User: The target is a protein listed as Photorhabdus luminescens subsp. laumondii TTO1 complete genome segment 11/17.

Target: MQKIRLWIISNYNYPVIVNNESLVVDIDTDKSIARFTVWDDLSCMLEILDVDTEKYIINERRELASDNEVIEAFKEFHSLLN

Starting antibody Fv, numbered sequentially along each chain: VH: QVQLQESGPGLVKPSETLSLTCTVSGFSIIYQFWHWVRQAPGKGLEWLGVILYSGFKQYNTPFTSRLTISVDTSKNQFSLKLSSVTAADTAVYYCAREELKYLDHWGQGTLVTVSS VL: EIVLTQSPDFQSVTPKEKVTITCRASQSIYKRLHWYQQKPDQSPKLLIKHASTLESGIPSRFSGSGSGTDFTLTINSLEAEDAATYYCQQITVDGSTFGQGTKLEIK

The two are predicted to dock like this:
Amino acid sequence: MQKIRLWIISNYNYPVIVNNESLVVDIDTDKSIARFTVWDDLSCMLEILDVDTEKYIINERRELASDNEVIEAFKEFHSLLN
Amino acid sequence: QVQLQESGPGLVKPSETLSLTCTVSGFSIIYQFWHWVRQAPGKGLEWLGVILYSGFKQYNTPFTSRLTISVDTSKNQFSLKLSSVTAADTAVYYCAREELKYLDHWGQGTLVTVSS
Amino acid sequence: EIVLTQSPDFQSVTPKEKVTITCRASQSIYKRLHWYQQKPDQSPKLLIKHASTLESGIPSRFSGSGSGTDFTLTINSLEAEDAATYYCQQITVDGSTFGQGTKLEIK
């Protein structure tokens, strides 16, 4: 969790909420409502809703094996923001 | 299919601690944000706080010194404790599930009366 | 703290009329505004999520609009069963607030 947090705040300027068991990044734009959630078991939830179409761009749960895999999932999540 | 049920004493004496439990069925408590909301008789809805799993907690500012929200994952429950209660804490207490910034499932509510 | 101010506080309405209720946020919340209906002695029920998305199972006479600070709930052809109190709500990383509520009664 610490490695993931440090990487996100080093590369982006989003609020990151962290506790012992989870990490949450909320990202709201004029076009989307987005949330990236990671649990201490490295499961993740990737959620981006397009507010104009009212459809999910992504709405996926993933079960990952390493901090590096979570970082790659966050990169994918961020690349889908519009 | 997701159901939330509040339980706890309906009567609490002033200065004591109000304690409530929300039992969740049909969904695992560890994957969502869980809220407490209350409503004093004849009044509007008042947000109390939120918990994610057992670690992340956030409380409405007026309650930060008196409010504790906790989770028991083995029972699929989350709980509310409000210390030093007064008559102003008399309300119907609701638990609720958050789905991406909105509350999609609510318990039926339980009235707690604070009286001498 | 983000304050949500509803208008009106109370309205006496006639069936089949169009009813509008407003919610104003003290700062921009984009589309993070949700509407709930609460009938006497019942828990709140979600009507509209993300300003304008109708919740599954809610009649199409309900609609929501707005973005930023000004939001509207509309009931296009009021039915007697729509007599209730309506609340707007926002949730951010800093917490949540509700509007003070708007009570609709049937005349």
């Amino acid at each position: 969790m610490q490695k993931i947090r440090l990487w996100i705040i080093s590369n982006y300027n989003y609020p990151v909420i962290v506790n012992n068991e989870s990490l949450v990044v909320d990202i709201d734009t004029d076009k989307s409502i987005a949330r990236f959630t990671v649990w201490d078991d490295l499961s993740c939830m990737l959620e981006i809703l397009d507010v104009d179409t009212e459809k999910y761009i992504i709405n996926e749960r993933r079960e990952l094996a390493s901090d590096n895999e979570v970082i790659e999932a966050f990169k994918e999540f961020h690349s889908l923001l519009n | 299919q997701v159901q939330l049920q509040e339980s706890g004493p309906g009567l609490v004496k002033p200065s004591e601690t109000l304690s409530l439990t929300c039992t969740v069925s049909g969904f695992s408590i560890i994957y969502q944000f869980w809220h407490w909301v209350r409503q004093a008789p004849g009044k509007g809805l008042e947000w109390l706080g939120v918990i994610l799993y057992s670690g992340f907690k956030q409380y409405n500012t007026p309650f930060t010194s008196r409010l504790t929200i906790s989770v028991d994952t083995s029972k699929n429950q989350f709980s509310l404790k409000l210390s030093s209660v007064t008559a102003a804490d008399t309300a119907v207490y609701y638990c609720a599930r958050e789905e991406l910034k909105y509350l999609d499932h609510w318990g039926q509510g339980t009235l707690v009366t604070v009286s001498s | 703290e983000i304050v949500l101010t509803q208008s009106p506080d109370f309205q006496s309405v006639t069936p089949k009329e169009k009813v509008t209720i407003t919610c104003r946020a003290s700062q921009s919340i984009y589309k993070r505004l949700h509407w709930y209906q609460q009938k006497p002695d019942q828990s709140p029920k979600l009507l509209i999520k993300h300003a304008s998305t109708l919740e599954s199972g809610i009649p199409s006479r309900f609609s929501g609009s707005g973005s930023g600070t000004d939001f509207t709930l509309t009931i296009n052809s009021l039915e007697a069963e729509d007599a209730a109190t309506y609340y707007c709500q926002q949730i951010t990383v800093d917490g949540s607030t509700f509007g003070q509520g708007t009570k609709l009664e049937i005349k």

Expert: All structures and binding changes here are computed rather than measured.

User: The first trial is H:I30L/L:T92S (H: heavy, L: light, target residues unprefixed). H:I30's backbone hydrogen-bonds to W39; L:T92 has no steady contact. Might this weaken predicted binding?

Expert: It is predicted stronger, in fact, and becomes the running best. H:L30 loses that bond, L:S92 grazes D26, and H:Y31 gains a hydrogen bond to D41, which may help.

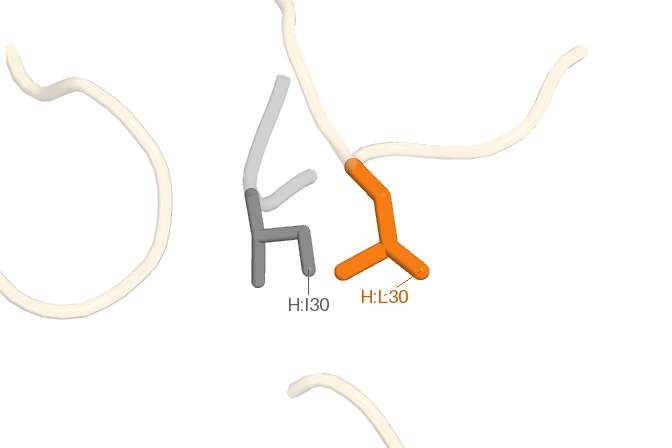
H:I30L, old side chain gray and new orange, with no target residue (blue elsewhere) close enough to draw. The close-ups each come from a single predicted structure, whose polar contacts are dashed; the text goes by what most predictions agree on, which may be fewer bonds.

User: H:F56 contacts I17, N19 and V24; H:L100 contacts I33, R35 and E47; L:Y30 contacts D28 and T29. With H:F56W/H:L100G/L:Y30K, would binding stay the same?

Expert: No, predicted binding falls sharply. No reliable pose emerges. Glycine removes leucine's packing surface, one possible cause.

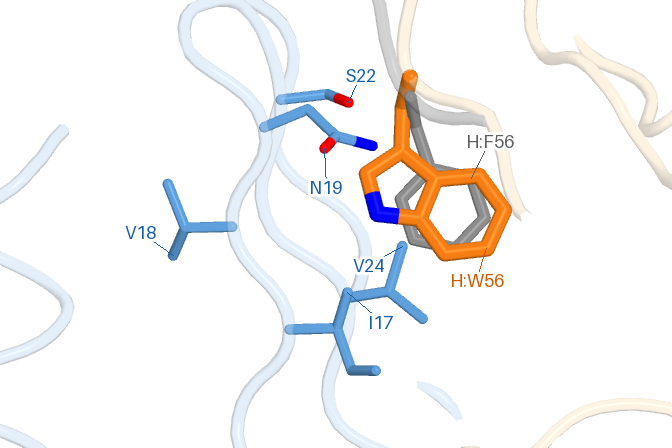
H:F56W overlaid on the earlier pose, near I17, N19 and V24.

User: H:L52 rests on W39, and L:D94 grazes I17. Does H:L52A/L:D94S favour binding or disfavour it?

Expert: Neither, by prediction, so the running best stays. H:A52 still meets W39 and adds a backbone hydrogen bond. New hydrogen bonds may offset packing lost at H:Y31 and H:F33.

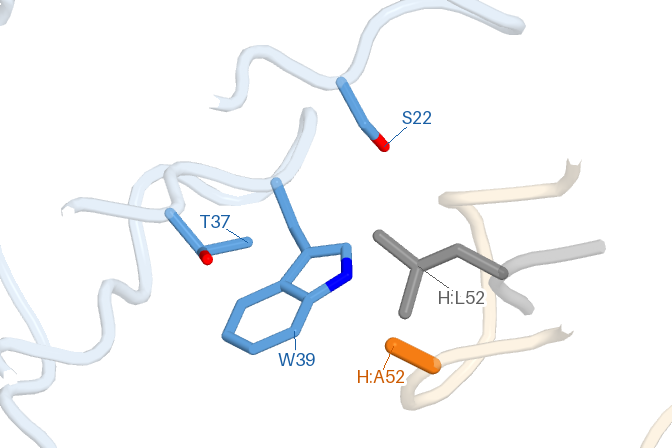
H:L52A beside S22, T37 and W39.

User: H:F56H/L:R32N replaces the ring on I17, N19 and V24, and the arginine salt-bridging D26 and D28. Is it stronger than the running best?

Expert: No, it is predicted far weaker. Its placement is uncertain; a more polar ring or the missing charge could be responsible.

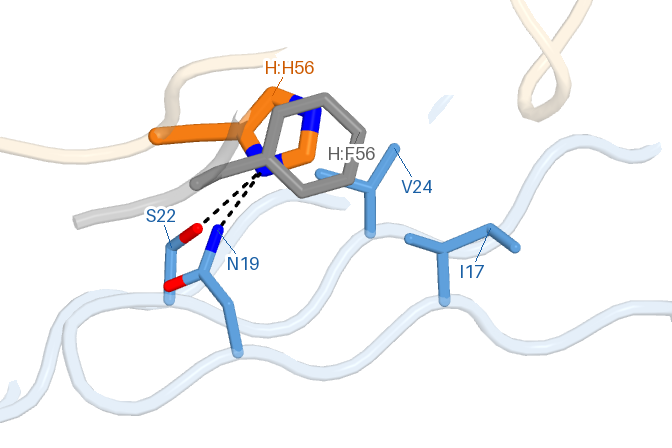
H:F56H beside I17, N19 and V24.

User: H:L100 lies against I33, R35 and E47; H:K101 salt-bridges D26, near the like-charged R35. Is binding lower or higher after H:L100I/H:K101P?

Expert: Much lower, as modelled, with no dependable pose. Proline removes the charge and, like beta-branched isoleucine, may distort CDR-H3.

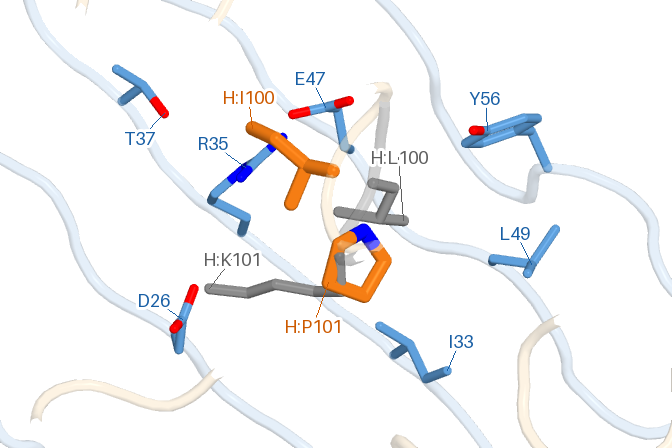
H:L100I/H:K101P overlaid on the earlier pose, near D26, I33 and R35.

User: H:K101 pairs with D26, and L:Y30 covers D28 and T29. Can you tell me whether H:K101R/L:Y30K weakens binding?

Expert: Yes, greatly, in the prediction. No convincing complex results, suggesting that positive charge alone does not satisfy this acidic patch.

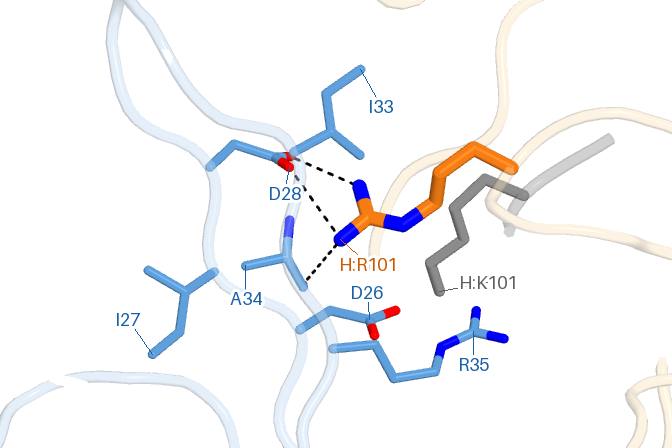
H:K101R beside D26, D28 and R35.

User: H:L100G/L:Y30K/L:R32K changes the leucine on I33, R35 and E47, the tyrosine on D28 and T29, and the arginine bridging D26 and D28. Would binding hold steady?

Expert: No, computed binding drops steeply. The pose is unresolved. Lysine retains arginine's charge, so lost shape and packing seem likelier causes.

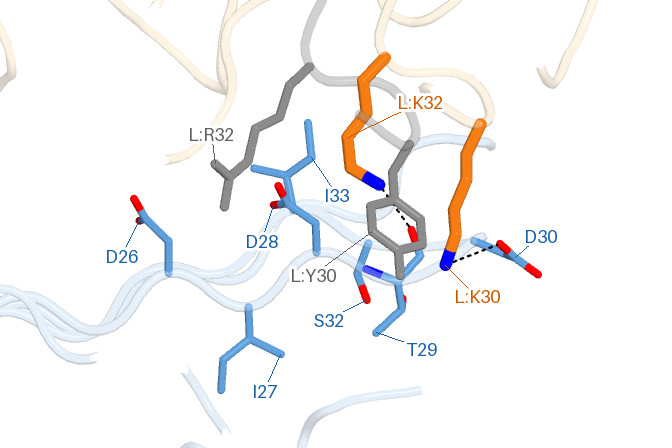
L:R32K/L:Y30K near D26, D28, T29 and D30.

User: H:L52 contacts W39, while L:S52 skims E54. Does H:L52M/L:S52G favour binding or disfavour it?

Expert: It favours predicted binding and becomes the running best. H:M52 reaches T37 as well as W39; L:G52 still skims E54. Flexible methionine may fit this strand surface better, though neither substitution is tested alone.

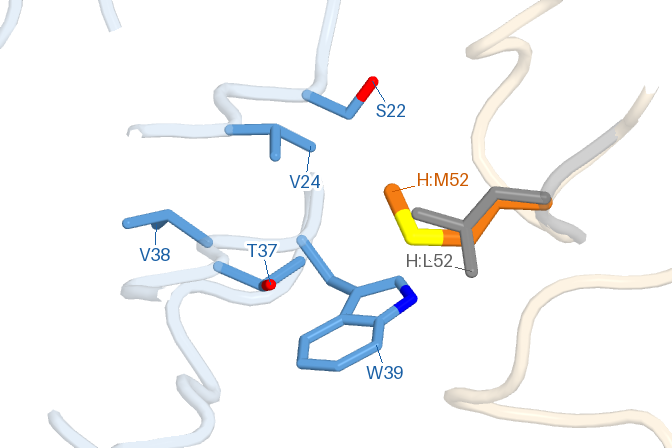
H:L52M beside V24, T37 and W39.

User: H:Y31 lies against W39 and R61 and hydrogen-bonds to D41 and R61; H:K57 brushes N19. Is H:Y31F/H:K57T stronger than the running best?

Expert: No, it is predicted much weaker. H:F31 keeps the packing without the hydroxyl's bonds, H:T57 still brushes N19, and H:F33 leaves V24 and T37. Those uncompensated losses may explain it.

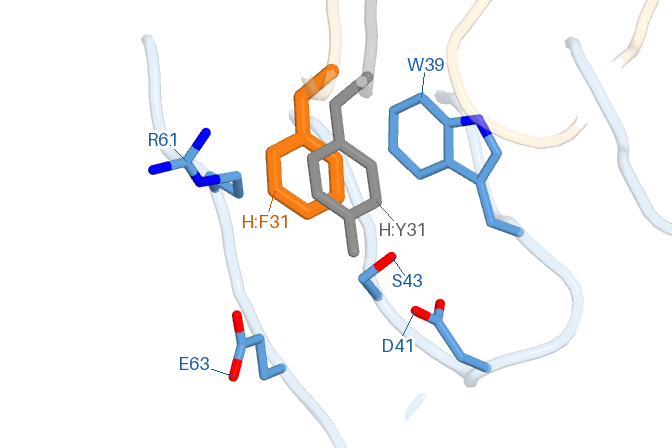
H:Y31F beside W39, D41 and R61.

User: H:Y31F/L:V93S changes that same tyrosine, plus the valine against I17 and D26. Is binding lower or higher?

Expert: Lower, by prediction. H:F31 retains only R61 and L:S93 only I17. The lost contacts apparently outweigh a new hydrogen bond from L:T53 to E54.

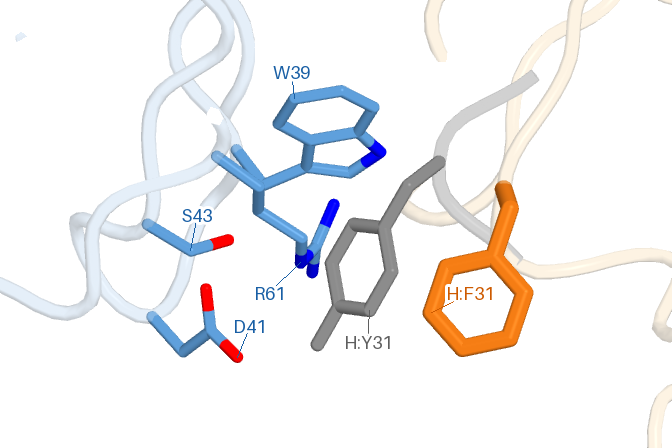
H:Y31F near W39, S43 and R61.

User: H:E98 salt-bridges R35, and L:T53 rests on E54. I wonder whether H:E98Y/L:T53K makes a weaker binder.

Expert: Yes, far weaker, as computed. No trustworthy pose appears. Removing R35's acidic partner may cost more than a lysine near E54 could repay.

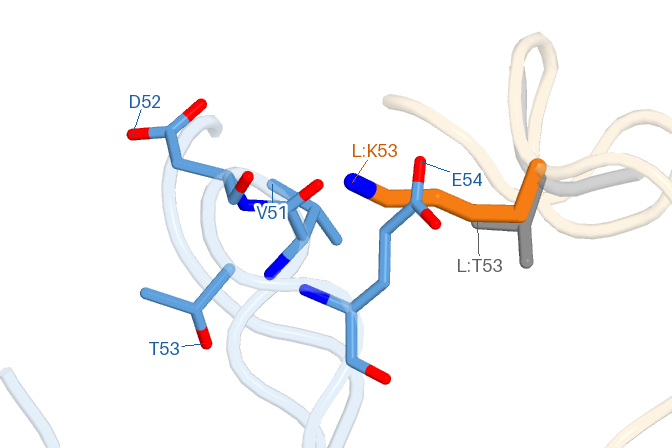
L:T53K overlaid on the earlier pose, near V51 and E54.

User: H:Y31 engages W39, D41 and R61; L:H50 sits against I33 and L49. With H:Y31L/L:H50M as the only difference, would binding remain the same?

Expert: No, a large decrease is predicted, with no settled arrangement. Both substitutions remove flat rings, which these surfaces may prefer.

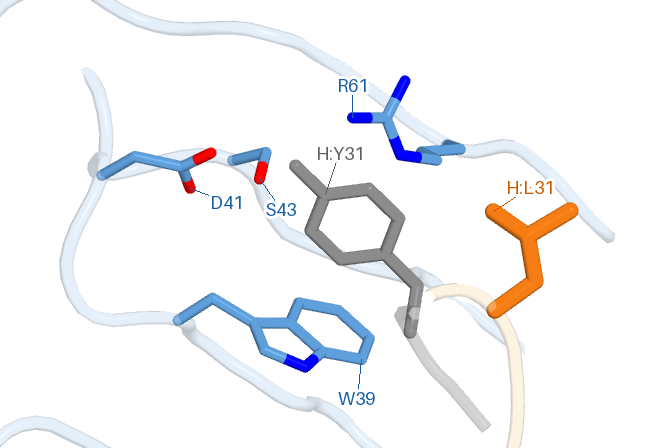
H:Y31L overlaid on the earlier pose, near W39 and R61.

User: L:Y30 now covers D28, T29 and D30; L:V93 meets I17 and D26. Does L:Y30R/L:V93Y favour binding or disfavour it?

Expert: It strongly disfavours modelled binding. L:R30 salt-bridges D30, while L:Y93 trades D26 for P15. H:Y31 loses its D41 bond and H:F33 loses T37, so the new side chains may shift the wider fit.

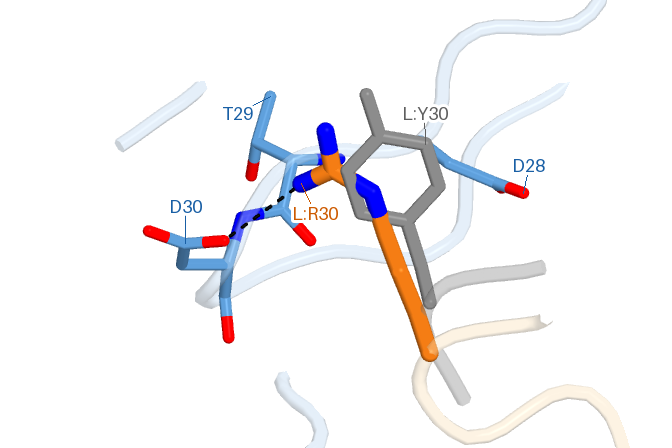
L:Y30R beside D28, T29 and D30.

User: L:R32 now salt-bridges D28 and contacts I33; L:G52 grazes E54. Is L:R32N/L:G52Y stronger than the running best?

Expert: No, it is predicted weaker. L:N32 keeps I33 but only hydrogen-bonds to D28. L:Y52 contacts V51 and E54, and H:K101 gains a bridge to D28, seemingly too little to replace the arginine.

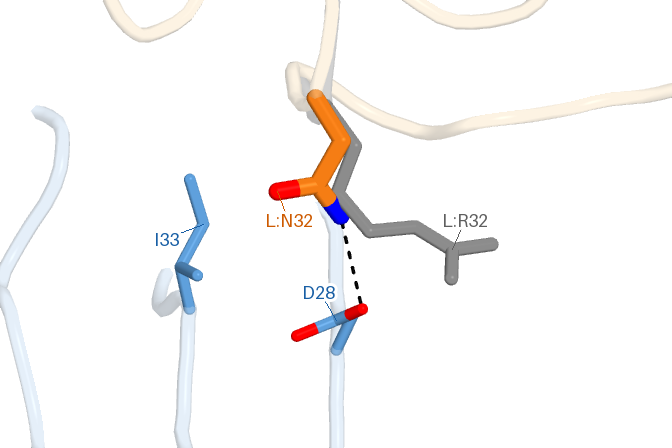
L:R32N beside D28 and I33.

User: H:L100 nestles against I33, R35 and E47, while L:G52 hardly reaches E54. Is binding lower or higher after H:L100H/L:G52H?

Expert: Predicted binding is far lower. The binder cannot be placed reliably; polar histidine may fit poorly where leucine meets I33.

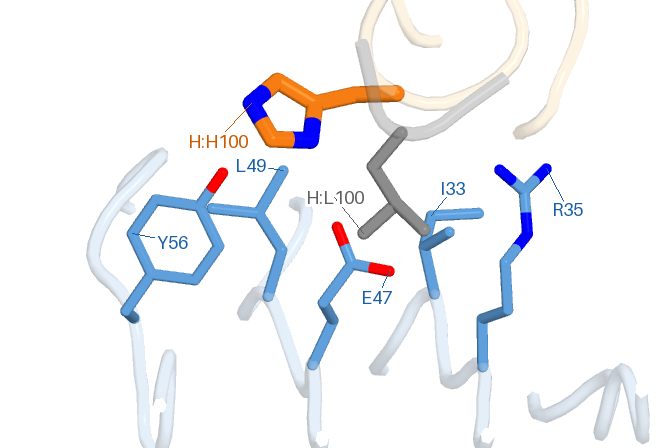
H:L100H beside I33, R35 and E47.

User: H:Y31 engages W39, D41 and R61, H:Y53 grazes W39 and D40, and L:D94 has no steady partner. Might H:Y31F/H:Y53D/L:D94L weaken binding?

Expert: It is predicted stronger, in fact, and becomes the running best. H:F31 still lies against W39 and R61, H:D53 hydrogen-bonds to W39, and L:L94 adds hydrophobic contact with I17. H:S54 gains N20, H:F56 gains S22, and H:K101 bridges D28. Since H:Y31F also appears in two losing trials, its companions probably supply the gain, though neither is isolated.

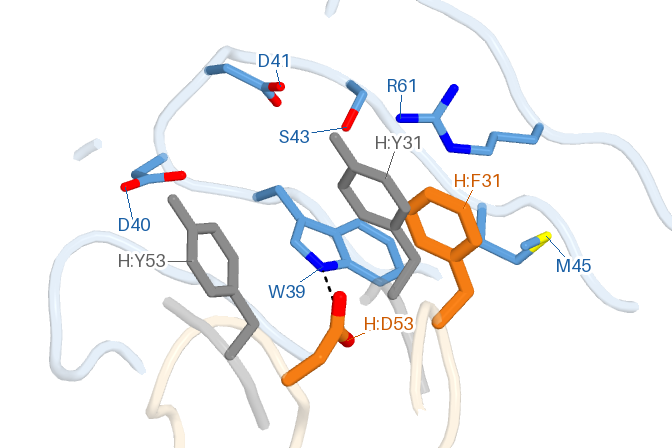
H:Y31F/H:Y53D near W39, D40, D41 and R61.

User: Which design is best overall?

Expert: That one, carrying H:I30L/H:Y31F/H:L52M/H:Y53D/L:S52G/L:T92S/L:D94L. It is predicted to bind far better than the start, with a confidently modelled interface.

Final sequence: VH: QVQLQESGPGLVKPSETLSLTCTVSGFSILFQFWHWVRQAPGKGLEWLGVIMDSGFKQYNTPFTSRLTISVDTSKNQFSLKLSSVTAADTAVYYCAREELKYLDHWGQGTLVTVSS VL: EIVLTQSPDFQSVTPKEKVTITCRASQSIYKRLHWYQQKPDQSPKLLIKHAGTLESGIPSRFSGSGSGTDFTLTINSLEAEDAATYYCQQISVLGSTFGQGTKLEIK

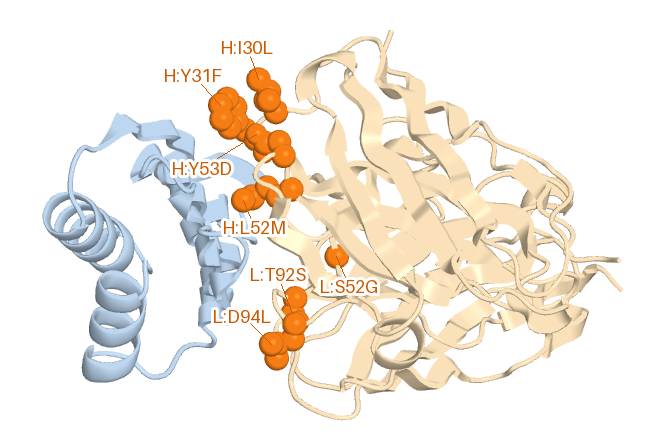
The final complex, target pale blue and binder pale orange, with substituted side chains as orange spheres.

User: What does this target want from a binder?

Expert: The predictions favour hydrophobic cover across its strands: an aromatic at H:31 against W39 and R61, H:F33 and H:F56 around V24, H:M52 on T37 and W39, H:L100 on I33, and L:V93 and L:L94 on I17. They also favour matched charges, with H:E98 opposite R35, H:K101 opposite D26 and D28, and L:R32 opposite D28. Rings at L:Y30 and L:H50 complete the surface.

Because the substitutions come in groups, individual blame is uncertain. Still, the predictions argue against replacing H:L100 or H:F56, disturbing those salt bridges even with a similarly charged residue, or trading L:Y30 for a positive charge merely because the target is acidic there.